Engineer: The target is a SUI1 domain-containing protein from Bacteroidales.

Target sequence: MADWKKRLGVLYSTNPDFDYERTDSSQSIETLPEERQELRISISRRHRAGKEVSLITGFVGSEGSLEELGKLLKQRCGVGGAVKQGEIIIQGDQRDKLLEILLSLGYKRTRKA

Starting minibinder: SKKMIRAILRKTFLKKHKIKMKKFKRLAKKAAGGDEKAKKQAKEAKQDIKNNVFEFWEELDDLDQ

This is the structural model for those sequences.
Amino acid sequence: MADWKKRLGVLYSTNPDFDYERTDSSQSIETLPEERQELRISISRRHRAGKEVSLITGFVGSEGSLEELGKLLKQRCGVGGAVKQGEIIIQGDQRDKLLEILLSLGYKRTRKA
Amino acid sequence: SKKMIRAILRKTFLKKHKIKMKKFKRLAKKAAGGDEKAKKQAKEAKQDIKNNVFEFWEELDDLDQ
């Protein structure tokens, strides 16, 4: 596993203690039931590869729950993606497919933005 | 510098990609021979490659912002 971000972080930081306070997990929040989530599906342009991504925002819950949902959506769409900064990012314009999947999973308040 | 970071990202990505492709090809060969466990593992390895490629491009886009 390559960990260039960690190594580069050391190069740009003169004090490794900066990262210590960011590892706490005391800020975990409870995941809302799917029917209470107000997910929004939008599109965003990227500079490279594919040029477009579908963004799923508005999730309220633990990071682990968001990662599980993101994994499911990536698998169902059959494309690459990532979960970061409280959002699920799916390669390409998958908005219609994502809406269908999320509604079928019980996220009934989901809408395209 | 951003130029140095791009070079490290590309080099790291290419090394990981090569390893993941070898794993996928090995699993795909076993799956073609009828190994049902390898079939599931090959599908997962293929998805992992797609995610790794996407994450690499996202890292480059984040760097250039």

Analyst: None of these binders has been made or tested; the structures and binding effects are all predictions.

Engineer: Is D61->E with D62->E in the binder a favourable change?

Analyst: Yes, it is predicted to be favourable. Binder E61 gives up aspartate's packing and salt bridge with target R48, but lies against H47 and hydrogen-bonds to it, perhaps through its extra reach. Binder position 62 keeps its salt bridge to target K84. This candidate becomes the parent.

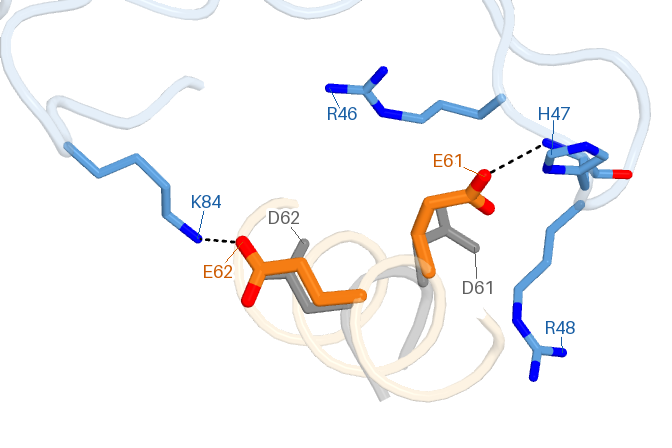
D61->E and D62->E, with old side chains gray, new ones orange, and target R46, H47, R48 and K84 blue. Here and below, any dashes link polar atoms that lie close in one sampled model; only those that persist from model to model count as bonds in the text.

Engineer: In which direction do L60->E and E61->L push binding?

Analyst: Sharply downward in the prediction, with no reliable pose. In the parent, L60 rests on target R48 and E61 hydrogen-bonds to target H47. A leucine side chain cannot make such bonds, which may be part of the cost.

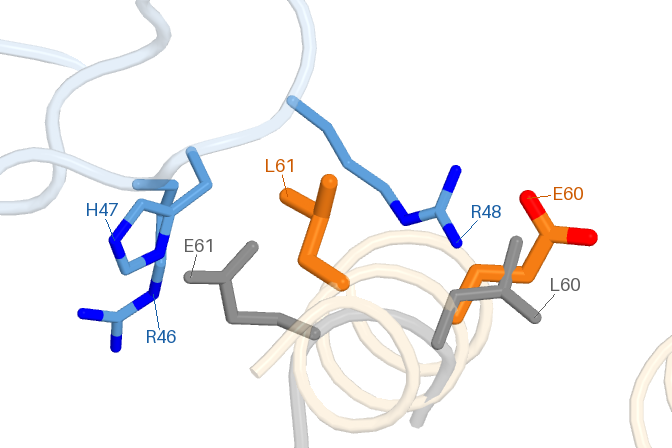
L60->E and E61->L, overlaid on the parent's pose beside target R46, H47 and R48.

Engineer: Is E55->Q with E61->D a gain or a loss?

Analyst: A large predicted loss. The binder sits differently: position 55 loses its light touch on target G81 and A82, and position 61 leaves target R46 and H47 for a salt bridge with R36. Either mutation could be responsible.

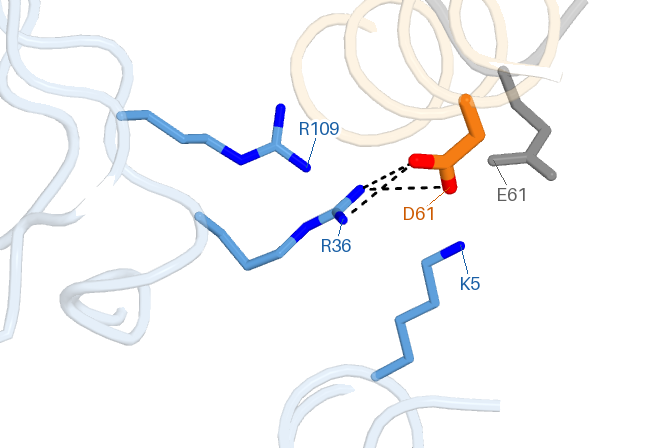
E61->D, with the parent overlaid on the new pose, near target K5, R36 and R109.

Engineer: What is the verdict on L60->I with D64->N?

Analyst: Unfavourable; computed binding falls steeply. Binder L60 packs against target R48 and binder D64 pairs with its charge, while neither replacement holds a lasting contact. Altering the shape of one and neutralizing the other probably releases that arginine.

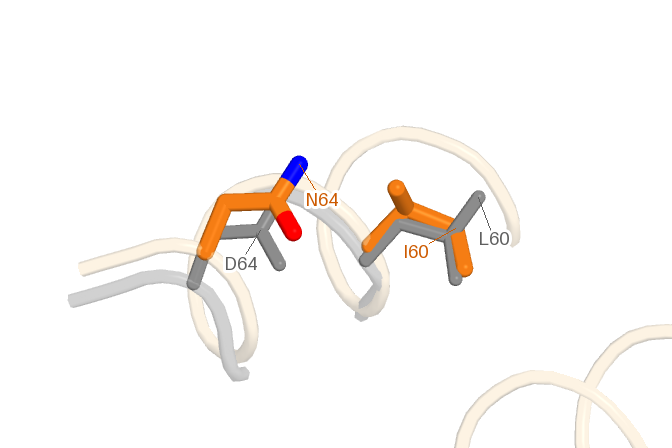
L60->I and D64->N, with the parent overlaid on the new pose.

Engineer: Suppose we swap in W57->E and E61->Q. Is that an upgrade?

Analyst: No, a major predicted downgrade. Binder Q61 still touches target H47, but without the hydrogen bonds. Binder positions 57, 60 and 64 all lose target R48, which suggests that an added negative charge cannot replace nonpolar packing along this arginine.

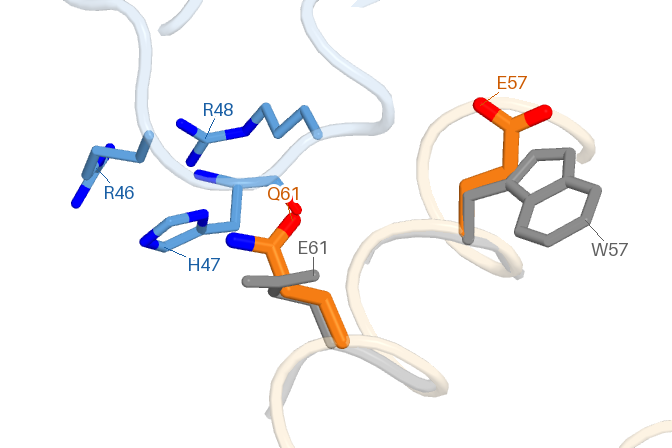
W57->E and E61->Q near target R46, H47 and R48, with the parent overlaid on the new pose.

Engineer: Tighter or looser after R6->E and F54->E?

Analyst: Much looser, as modelled, and no dependable pose emerges. Reversing binder R6 might ease repulsion from target R48, but binder F54 covers target V53, G80, G81, A82, I89 and Q91. Putting a charge on that largely nonpolar patch likely outweighs any relief.

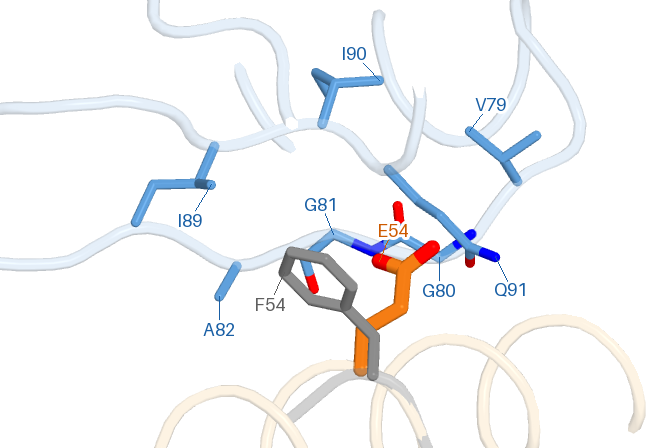
F54->E, overlaid on the parent's pose beside target G80, G81, A82, I89 and Q91.

Engineer: Does N51->Y with E62->Q favour binding?

Analyst: No, the prediction is strongly unfavourable and leaves the binder's placement uncertain. The parent's N51 lies against target K74 and hydrogen-bonds to the G81 backbone, where tyrosine may be too bulky. Binder Q62 also lacks the charge for a salt bridge with target K84.

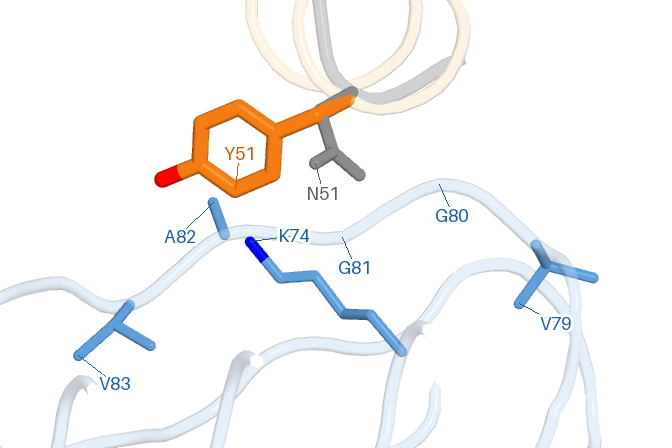
N51->Y, overlaid on the parent's pose beside target K74, G80, G81 and A82.

Engineer: Which way does binding move with K50->Q and E61->T?

Analyst: Far downward, by prediction, with no trustworthy pose. The parent's K50 packs against target V79 and hydrogen-bonds to the G78 backbone. Both replacements are shorter, so they may miss that site and target H47, respectively.

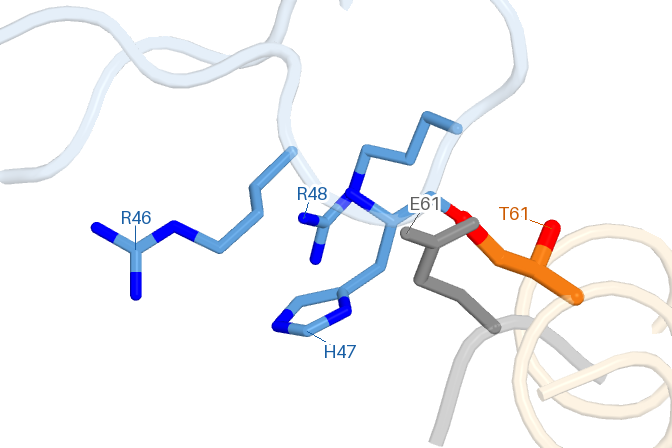
E61->T beside target R46, H47 and R48.

Engineer: Gain or loss for Q47->N with E61->D?

Analyst: A heavy computed loss, without a settled pose. Each side chain keeps its chemistry but loses a carbon. Binder Q47 hydrogen-bonds to the backbone of target V79, and asparagine may fall short, though its effect cannot be separated from the other mutation's.

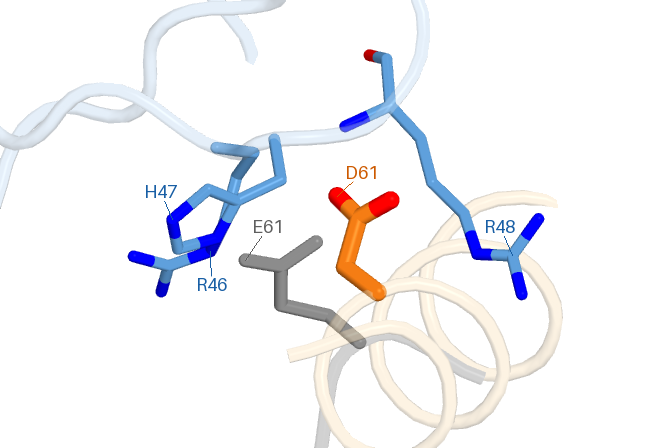
E61->D, overlaid on the parent's pose beside target R46, H47 and R48.

Engineer: How do you judge Q47->F with K50->F?

Analyst: Unfavourable; expected binding drops a long way, and no clear pose remains. The parent uses these side chains to hydrogen-bond to the target backbone at V79 and G78. Phenylalanine rings cannot do that, so this loop seems to need polar partners.

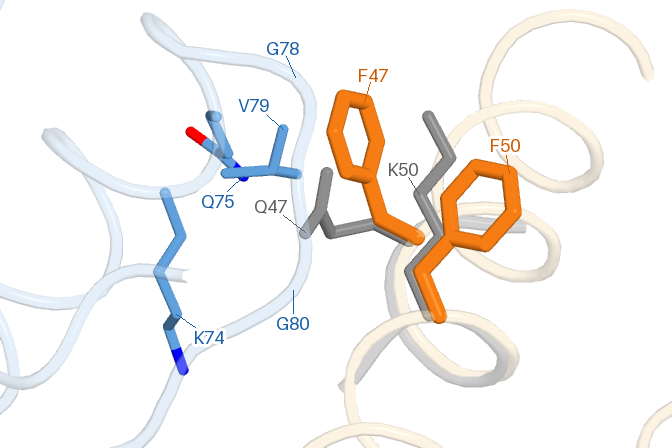
Q47->F and K50->F, overlaid on the parent's pose beside target K74, Q75, G78 and V79.

Engineer: Would Q47->F with E61->M be an upgrade?

Analyst: No, a severe predicted downgrade, with the pose unresolved. Both replacements are nonpolar, and they presumably forfeit the parent's hydrogen bonds to target V79 and H47, on separate loops.

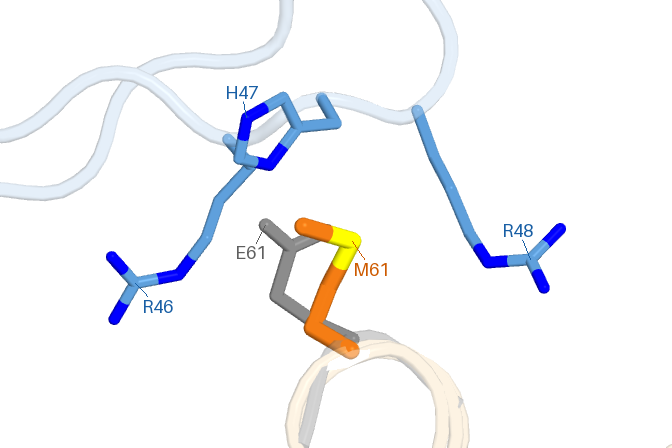
E61->M, overlaid on the parent's pose beside target R46, H47 and R48.

Engineer: Is binding tighter or looser with W57->L and E58->L?

Analyst: Tighter, as predicted. Binder L57 keeps the packing on target R48 and adds A49. Binder L58 also meets target A49, giving up glutamate's packing and salt bridge with R46. Nearby, binder E61 shifts its packing from target H47 to R48 and loses a hydrogen bond to H47, though the backbone one remains. The leucines may fit this loop more snugly, but the credit belongs to the pair. This candidate is the new parent.

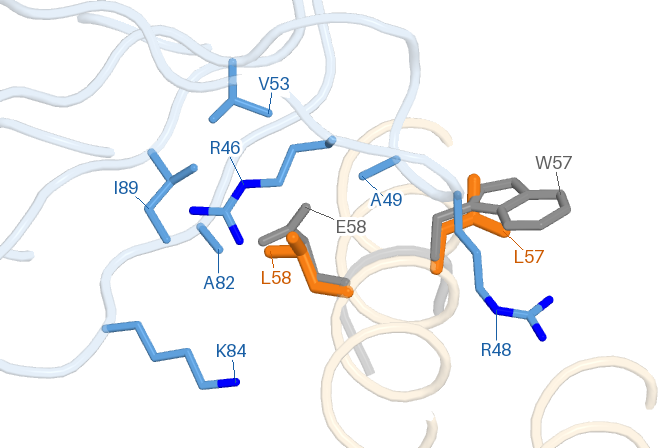
W57->L and E58->L among target R46, R48, A49, V53 and I89.

Engineer: Is R10->Q with L58->I a change for the better?

Analyst: No, it is computed to be far worse. Binder position 10 has no stable target contact either way. Binder I58 leaves target A49 for K84 and I89, the pose shifts, and binder L60 loses target R48. Isoleucine branches closer to the backbone, which may alter how the helix sits, although an indirect effect of R10->Q remains possible.

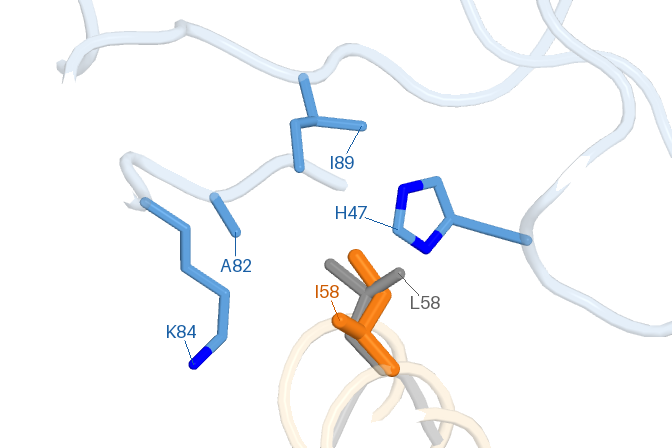
L58->I near target H47, A82, K84 and I89, with the parent overlaid on the new pose.

Engineer: Where do F54->H and E62->D send binding?

Analyst: Steeply downward in the prediction. The binder adopts another pose, in which neither new residue keeps hold of the target. Histidine is smaller and more polar than phenylalanine, so it probably suits the patch around target V53 and I89 poorly. The salt bridge to target K84 goes too.

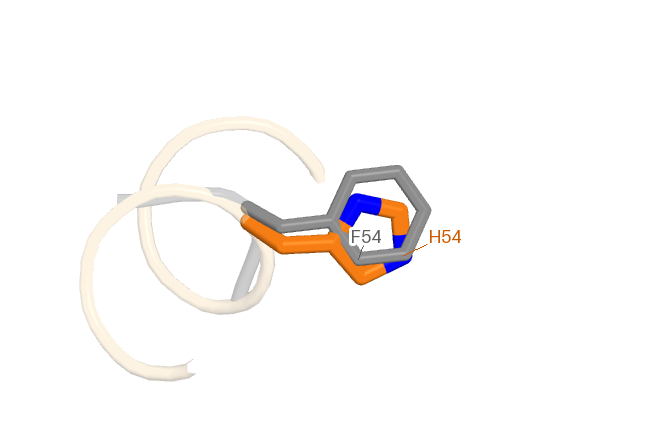
F54->H, with the parent overlaid on the new pose.

Engineer: Does N51->Y with F54->G come out as a gain or a loss?

Analyst: A large modelled loss, with no convincing pose. Glycine removes the ring covering the target's nonpolar patch and tends to destabilize helices. Tyrosine may again disrupt the hydrogen bond to target G81.

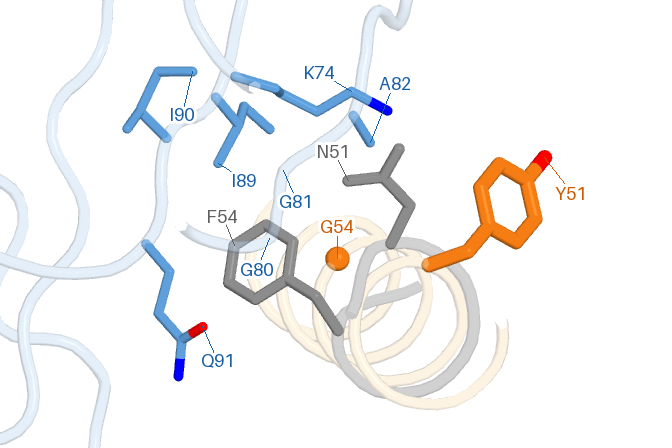
N51->Y and F54->G beside target K74, G81, A82, I89 and Q91.

Engineer: What is your verdict on E61->D with E62->D?

Analyst: Favourable; predicted binding goes up, and both mutations are kept. Binder D61 retains the hydrogen bonds to the target backbone at H47 and R48, adds one at A49, packs against H47 and forms a salt bridge with R48. Binder D62 still pairs with target K84. Binder F54, E55 and L58 gain packing on target I90, A82 and R46, respectively.

This restores the starting aspartates, so the preferred length appears to depend on the neighbours. With leucines at binder positions 57 and 58, shorter acids may let the helix settle closer.

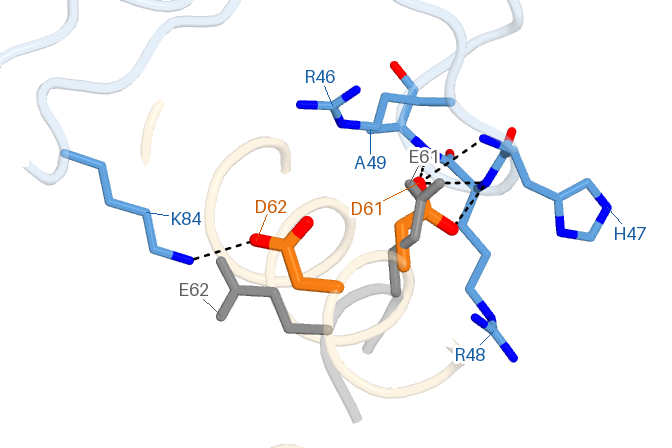
E61->D and E62->D beside target R46, H47, R48, A49 and K84.

Engineer: Which candidate is best overall?

Analyst: The one just described: SKKMIRAILRKTFLKKHKIKMKKFKRLAKKAAGGDEKAKKQAKEAKQDIKNNVFEFLLELDDLDQ

It has a confidently modelled interface and is predicted to bind far better than the start, from which it differs only by W57->L and E58->L.

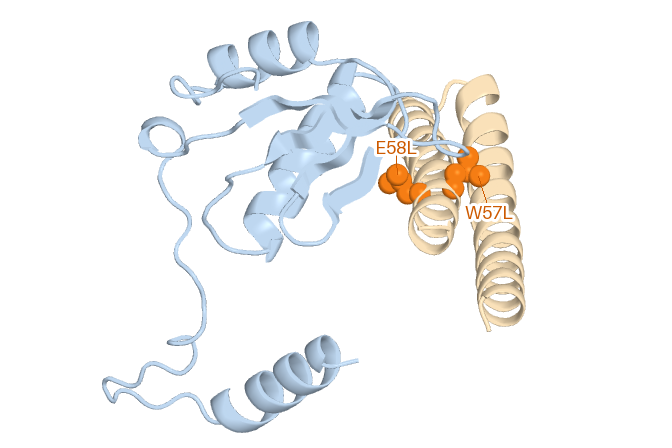
The whole complex, with the target pale blue, the binder pale orange, and W57->L and E58->L as orange spheres.

Engineer: What does this target want from a binder?

Analyst: The predictions favour an interface carried by the binder's second helix, with F54 as a nonpolar ring over target V53, A82, I89 and the adjacent glycines. On one side, binder Q47, K50 and N51 supply polar groups to the target backbone at V79, G78 and G81. On the other, leucines at binder positions 57, 58 and 60 pack along the target loop from R46 to A49.

Acids complete the fit. Alongside those leucines, the short binder D61 engages that loop's backbone and target R48, while binder D62 and D64 pair with target K84 and R48.

The predictions argue against a polar or missing side chain at binder position 54, aromatic rings at 47, 50 or 51, isoleucine at 58 or 60, an acid at 57, and loss of charge at 61, 62 or 64. The mutations all come in pairs, so each single-position preference is an inference.